# Reading a Nanobody Interface on a DAGKc Domain, One Change at a Time

The target is the DAGKc domain-containing protein from Alphaproteobacteria.

Target sequence: MIAPSVLDEILVFVNAQGGSADVVPKLREQWASIHFTHCFEDELCLEKPVREGDTANVYVVDGSEHCMKITSDPDFATGVLIAELSE

Starting binder, a nanobody, with residues counted straight along the chain: QVQLQESGGGLVQAGGSLRLSCAASGSSLSRISRGWYRQAPGKEREFVAGISRRGITRYADSVKGRFTISRDNAKNTVYLQMNSLKPEDTAVYYCAVNPFIIDSDGNLIEGDDPYWGQGTQVTVSS

Modelled complex:
Amino acid sequence: MIAPSVLDEILVFVNAQGGSADVVPKLREQWASIHFTHCFEDELCLEKPVREGDTANVYVVDGSEHCMKITSDPDFATGVLIAELSE
Amino acid sequence: QVQLQESGGGLVQAGGSLRLSCAASGSSLSRISRGWYRQAPGKEREFVAGISRRGITRYADSVKGRFTISRDNAKNTVYLQMNSLKPEDTAVYYCAVNPFIIDSDGNLIEGDDPYWGQGTQVTVSS
Repeated sequence: MIAPSVLDEILVFVNAQGGSADVVPKLREQWASIHFTHCFEDELCLEKPVREGDTANVYVVDGSEHCMKITSDPDFATGVLIAELSE
Repeated sequence: QVQLQESGGGLVQAGGSLRLSCAASGSSLSRISRGWYRQAPGKEREFVAGISRRGITRYADSVKGRFTISRDNAKNTVYLQMNSLKPEDTAVYYCAVNPFIIDSDGNLIEGDDPYWGQGTQVTVSS
């Protein structure tokens, strides 16, 4: 579970730092218990972000089983996927 | 709703080749990620090959070098060219829409709700 207020803080941080892959190590320093990863937004099609930002959207992932899976429900989320927006 | 039609399966002798096709219809989701999965009797469905929305391909180790996935966006169709077929490749092959994305480290992250085709049988005799 990742609280909505934590997702808000992550969004603010990503807006300030930028949505490139370089943001992931910085996020891990701030929220060590959350698994962070990065992709480009144009990899995603049917999934909906939990937060939309200036340079990236935020998705949540469930890594409680063998493989990571994108989820729409923060209550089951163990990780966050930062999806970098492009022109 | 997306509808998938797999074709190209059949019976082939070991060492032979088949080309599977997966045509999607009624969809505005061109360039969505596509994958081929297979299920042999008594086994779980396993990943075979996939192409991401950005066009990045991935293969299971057991088929790498023998199978090639490709995409024709104009026909909304994905192909699986299967060469040097082995009896171990015998399975029902399923096409999937939106089965995964590729993160920046190259890892597969499963999609939320992929669509599955009906499957096509591939049988490789010795």

Everything said here about structure and binding comes from computer predictions; none of it has been measured.

## CDR3 against the strand and loops

The starting binder is the first incumbent, the design each new one is compared with. The first change is S104V, in the binder's CDR3. For this variant, we'd expect binding to be far weaker than the incumbent's. S104 sits against H38, on a strand of the target: the two pair backbone to backbone, and the serine side chain also hydrogen-bonds to H38. With V104 the model finds no reliable placement. A likely reason is that valine, being nonpolar, cannot replace the side-chain hydrogen bonds. The serine stays.

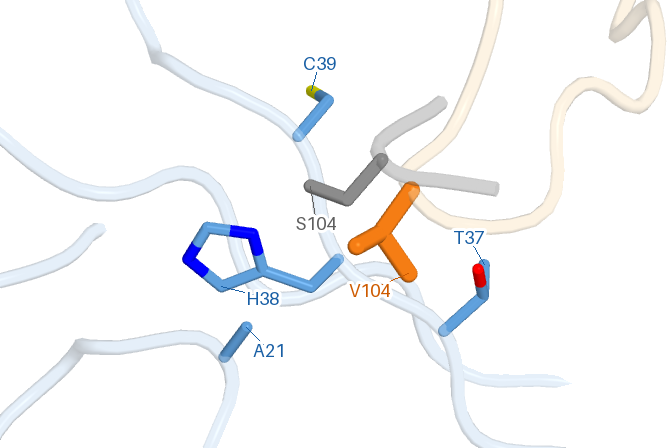
S104V, with the old side chain in gray, the new one in orange and target residues, including H38 and C39, in blue. Here and below, any dashes link polar atoms that lie close in one sampled model; the description keeps to bonds found in a majority of the models.

Next is I109K, further along CDR3. Upon this change, the complex with the target is predicted to form far less readily. In the incumbent, I109 packs against M68, K69 and I70, in a loop of the target. K109 has no dependable position in the model. Lysine brings a positive charge to a largely greasy site that already holds the target's own K69, which probably counts against it. I109 is kept.

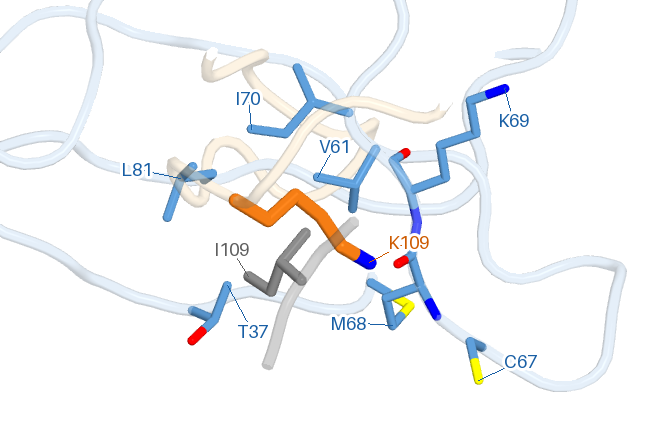
I109K, laid onto the earlier design's pose, near the target's M68, K69 and I70.

N98V changes a residue near the start of CDR3. Relative to the incumbent, it makes the binder a much poorer predicted binder of the target. N98 packs on L46 and hydrogen-bonds to E47, both in a target loop. The model cannot settle V98 with any confidence. Valine could still offer a nonpolar surface to L46, but its side chain cannot hydrogen-bond to E47, and that may be the cost. The incumbent keeps N98.

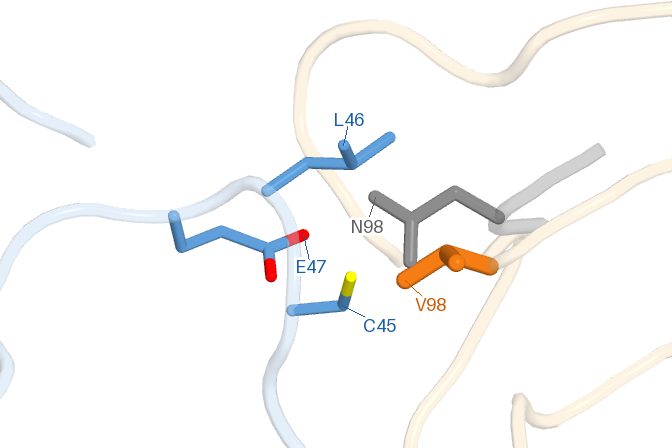
N98V beside the target's C45, L46 and E47.

## CDR2 and CDR3 around the acidic patch and loops

R53G removes a whole side chain from CDR2. In our computational screen, it was predicted to leave binding about unchanged. R53 hydrogen-bonds to the backbone of D42 and packs on D42 and E43, two acidic residues in a target helix. G53 keeps only a marginal contact with E43. The arginine's contacts, plausible as they look, seem to add little to the prediction. With no gain, R53 remains in the incumbent.

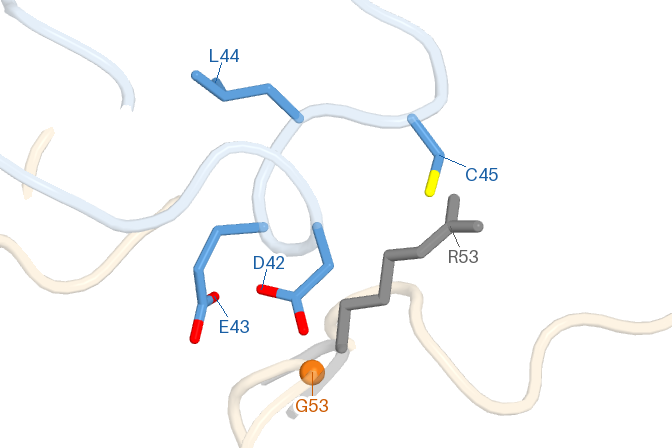
R53G near the target's D42 and E43.

N98K returns to the position facing L46 and E47. It seems that this change, when placed in the incumbent, is strongly unfavorable to predicted binding. On charge alone, one might hope that lysine would suit the acidic E47 on the target. Instead, the model offers no trustworthy pose for K98, so the contacts cannot say why it fares so badly. N98 stays.

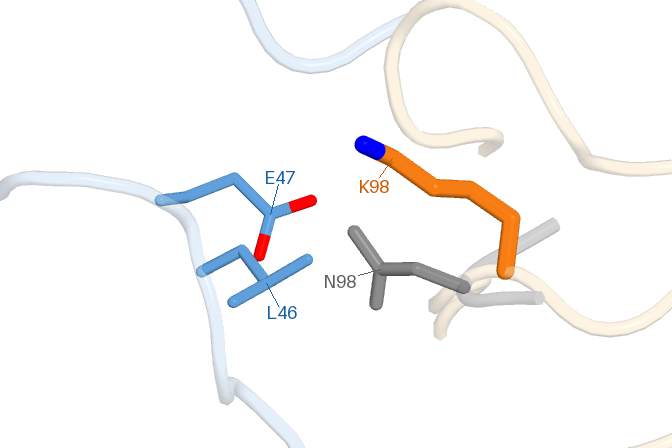
N98K beside the target's L46 and E47.

I109S places a small polar residue where the isoleucine packs on M68, K69 and I70. For this variant, we'd expect binding to be far weaker than the incumbent's. S109, like K109 before it, has no firm place in the model. Serine is smaller and more polar than isoleucine, so it probably fills this greasy site poorly. The isoleucine is retained.

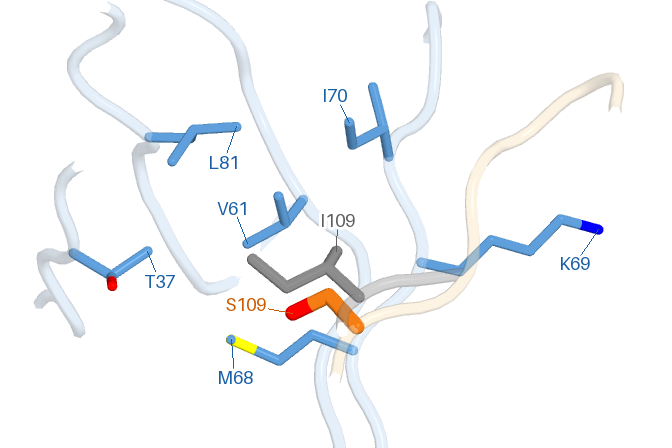
I109S near the target's M68, K69 and I70.

E110F alters the neighboring residue. Upon this change, the complex is predicted to form less readily, a plain loss rather than a large one. E110 packs on the target's C67 and K69, while its backbone pairs with the backbones of M68 and I70. F110 cannot be placed with confidence. Phenylalanine gives up a negative charge close to the positive K69, a possible reason for the loss. E110 is kept.

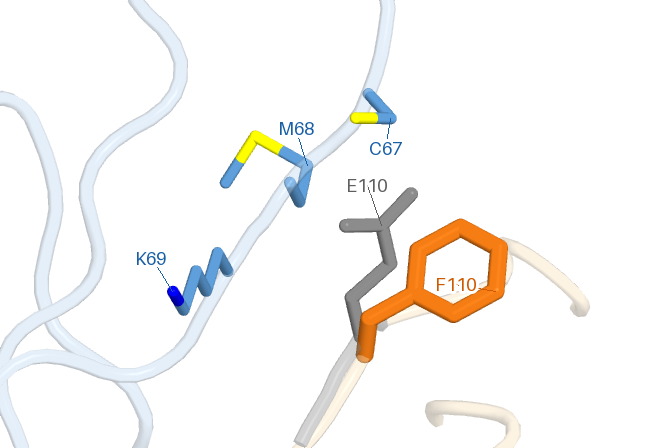
E110F near the target's C67, M68 and K69.

S104G comes back to the residue paired with H38. Relative to the incumbent, it makes the binder a much poorer predicted binder. The model reaches no settled pose for G104. Glycine has no side chain with which to hydrogen-bond to H38, a lack that also fits the result for V104. S104 remains.

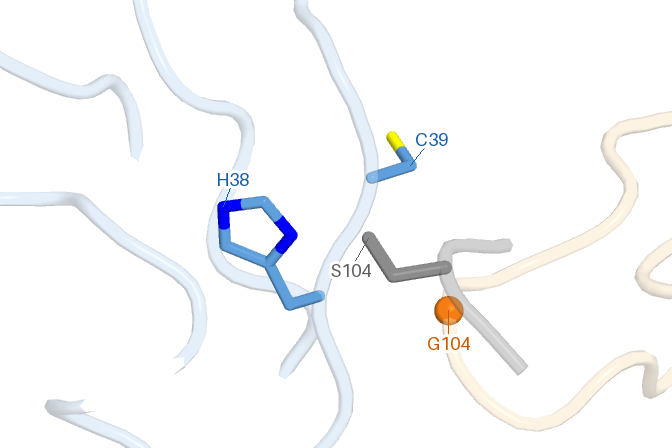
S104G beside the target's H38 and C39.

S52Q lengthens a polar side chain in CDR2. In our computational screen, it was predicted to weaken binding. S52 hydrogen-bonds to the target's E43. Glutamine could in principle do the same, but Q52 gets no convincing placement, and its greater bulk may be the difficulty. S52 stays.

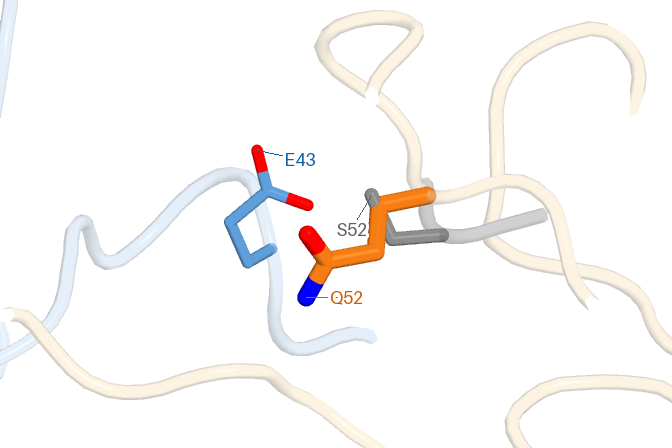
S52Q beside the target's E43.

## CDR1 and the far end of CDR3

Two changes arrive together here: I32M in CDR1 and D112E in CDR3. It seems that the pair, when placed in the incumbent, is favorable to predicted binding. M32 packs on C45 and L46 of the target, just as I32 did. At position 112, the aspartate made only a backbone hydrogen bond to E47. E112 instead packs on T71 and S72, and its side chain hydrogen-bonds to S72. The longer acidic side chain may help by reaching S72, but as the changes came together, neither can be given the credit. Both are carried forward in the new incumbent.

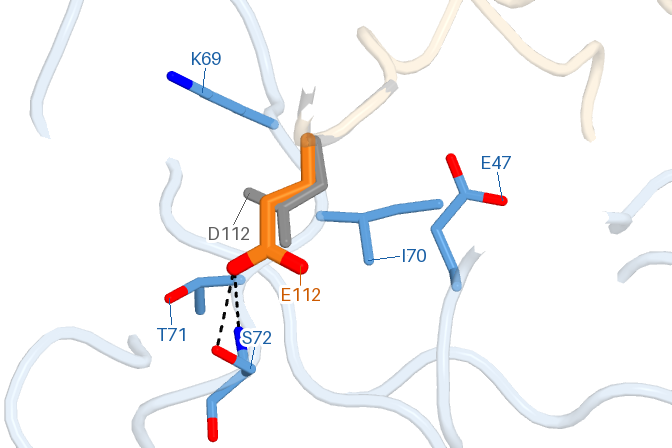
D112E near the target's E47, T71 and S72.

E112Y tests the new glutamate against an aromatic ring. For this variant, we'd expect binding to be weaker than the incumbent's. Y112 leaves T71 and S72, and turns to E47, packing on it and making a backbone hydrogen bond to it. R53 also stops packing on the target's C45. Losing the polar contacts with S72 is a plausible cause. E112 is kept.

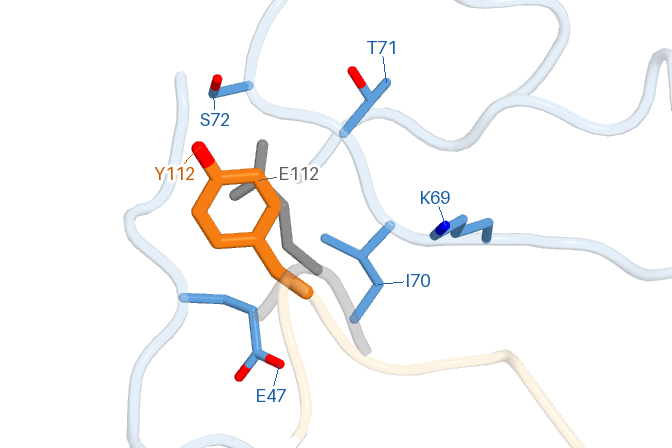
E112Y near the target's E47, T71 and S72.

G111M gives a side chain to a position that had none. Upon this change, the complex is predicted to form more readily. G111 made only slight contact with the target's E47 and K69, whereas M111 packs on L44, E47 and I70. There is a price: N98 no longer packs on L46, nor E112 on S72. The new nonpolar contact with L44 and I70 probably outweighs it. M111 joins the incumbent.

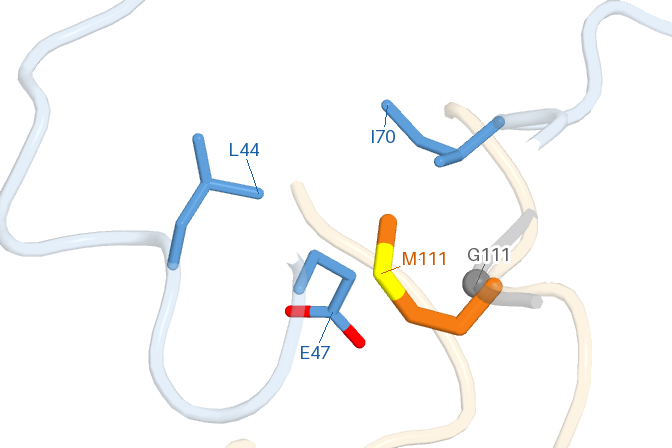
G111M near the target's L44, E47 and I70.

## CDR2 and the body of CDR3

R54V replaces a charged CDR2 residue. Relative to the incumbent, it makes the binder a roughly equivalent predicted binder. R54 packs on F40 and E43 of the target and forms a salt bridge with D42. V54 makes no lasting contact with the target at all. As with R53, these visible contacts seem to contribute little to the prediction. R54 stays, since nothing is gained.

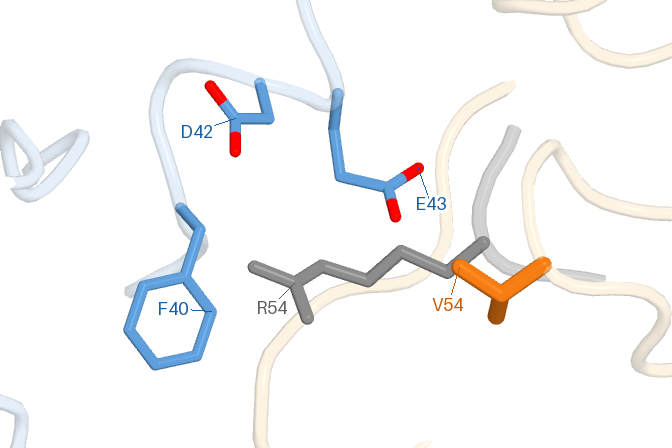
R54V near the target's F40, D42 and E43.

I101L swaps one greasy CDR3 residue for another of the same size. In our computational screen, it was predicted to strengthen binding. Both side chains pack on the target's C39, E43 and L44. Elsewhere, L29 in CDR1 begins to pack on L46, while R54, I109 and M111 each lose one packing contact. These contacts do not clearly explain the gain. L101 enters the incumbent.

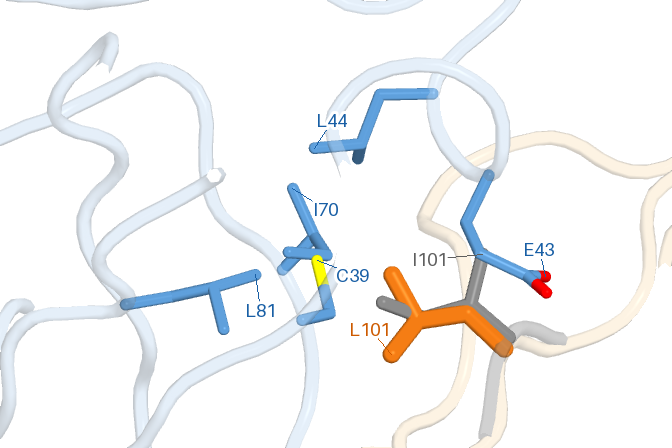
I101L near the target's C39, E43 and L44.

D113E lengthens an acidic side chain near the end of CDR3. It seems that this change, when placed in the incumbent, is largely inconsequential for predicted binding. Neither D113 nor E113 holds a steady contact with the target. L29 stops packing on L46, and D103 on T37, with little apparent effect. D113 is kept.

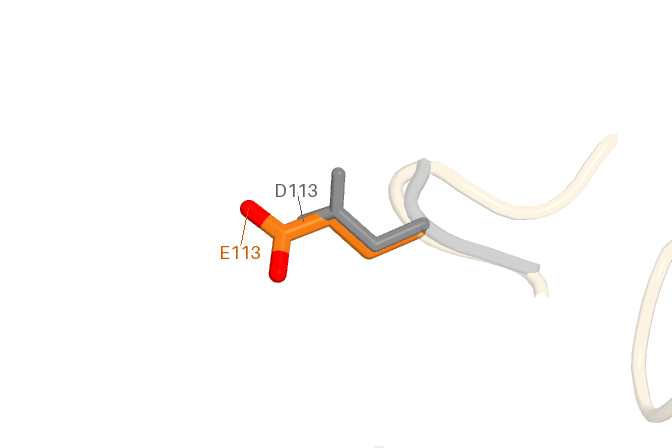
D113E, with no target residue close enough to be drawn.

S104N revisits the partner of H38 with another polar residue. For this variant, we'd expect binding to be about on par with the incumbent's. N104 keeps the backbone pairing and a side-chain hydrogen bond to H38, though it loses the serine's bond to H38's backbone. Asparagine, unlike valine or glycine, has a side chain that can hydrogen-bond, which may be why it is tolerated. With no advantage predicted, S104 remains.

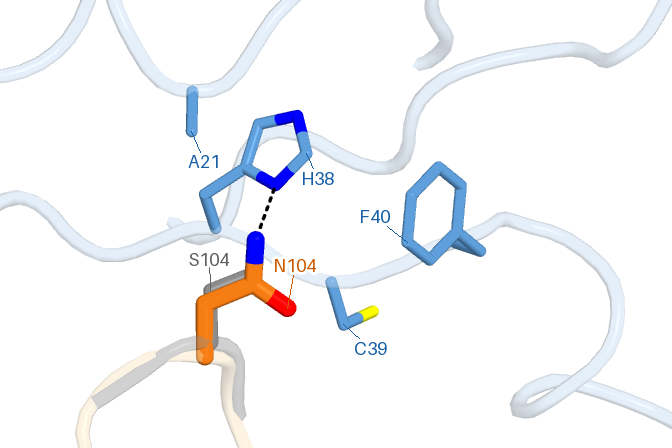
S104N beside the target's H38, C39 and F40.

L101N and I102V are made together in CDR3. Upon these changes, the complex is predicted to form far less readily. L101 packed on C39, E43 and L44; N101 packs on E43 alone and hydrogen-bonds to its backbone. I102 had only slight contact with C39 and E43, and V102 has even less. Putting polar asparagine in a partly greasy site may be to blame, but the paired changes cannot be separated. L101 and I102 stay.

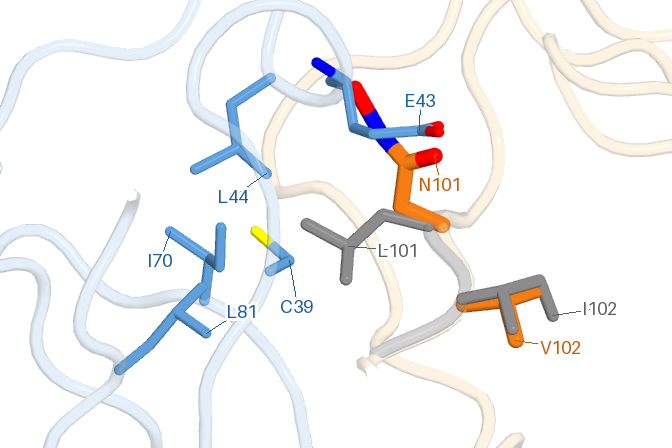
L101N and I102V near the target's C39, E43 and L44.

N98Y places a large aromatic residue opposite L46 and E47. Relative to the incumbent, it makes the binder a better predicted binder of the target. N98 had been left with just its hydrogen bond to E47. Y98 keeps that bond, adds another to the backbone of C45, and packs on C45, L46 and E47. A side chain both large and able to hydrogen-bond probably suits this loop. Y98 is carried forward.

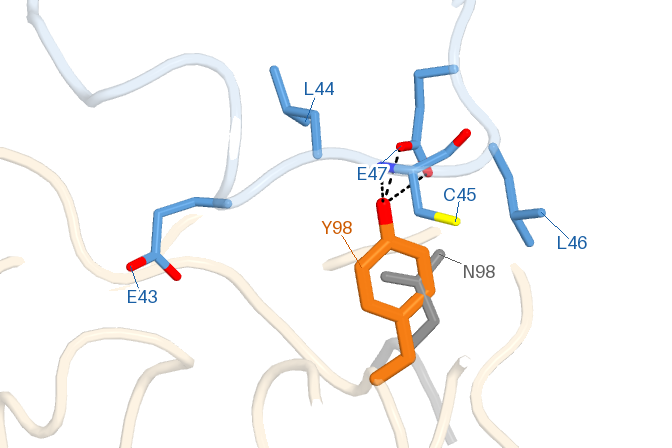
N98Y near the target's C45, L46 and E47.

## The complex as a whole

The N98Y variant is the overall best, predicted to bind far better than the starting design. It carries I32M, N98Y, I101L, G111M and D112E.

Final binder sequence: QVQLQESGGGLVQAGGSLRLSCAASGSSLSRMSRGWYRQAPGKEREFVAGISRRGITRYADSVKGRFTISRDNAKNTVYLQMNSLKPEDTAVYYCAVYPFLIDSDGNLIEMEDPYWGQGTQVTVSS

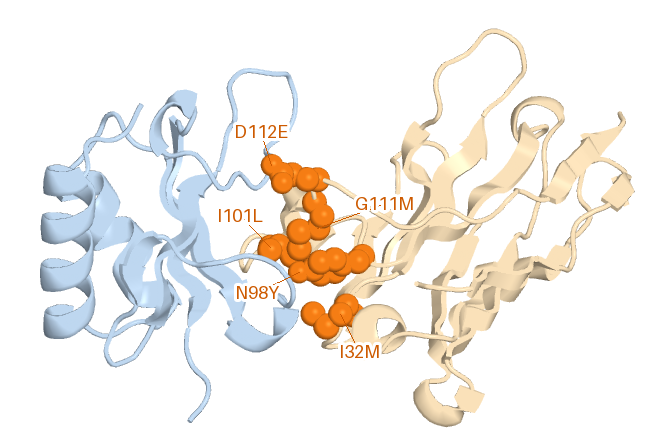
The whole final complex, with the target in pale blue, the binder in pale orange and the side chains that differ from the start as orange spheres.

## What this target wants from a binder

The predictions favor a binder whose CDR3 carries most of the interface. Opposite H38, position 104 needs a small polar side chain that can hydrogen-bond: serine and asparagine serve about equally, while valine and glycine do badly. Position 109 needs a greasy residue. In the final model, I109 packs on V61, M68, K69, I70 and L81, and neither lysine nor serine is a predicted substitute.

Against the loop from C45 to E47, position 98 favors tyrosine over asparagine, and valine and lysine are best avoided. Position 101 favors leucine over isoleucine; asparagine looks unwise there, though it was seen only alongside I102V. Methionine at 111 is preferred to glycine.

Near K69, glutamate is favored over phenylalanine at 110 and over tyrosine at 112. Whether glutamate beats aspartate at 112, or methionine beats isoleucine at 32, remains open, because those changes were made together. In the final model E112 packs on K69 rather than on S72, so its earlier hydrogen bonds should not be taken as essential.

In CDR2, serine is favored over the longer glutamine at 52. Positions 53 and 54 appear forgiving, even though their arginines touch the acidic D42 and E43. The broader lesson is that a visible contact, even a salt bridge, is not always one on which the predicted binding depends.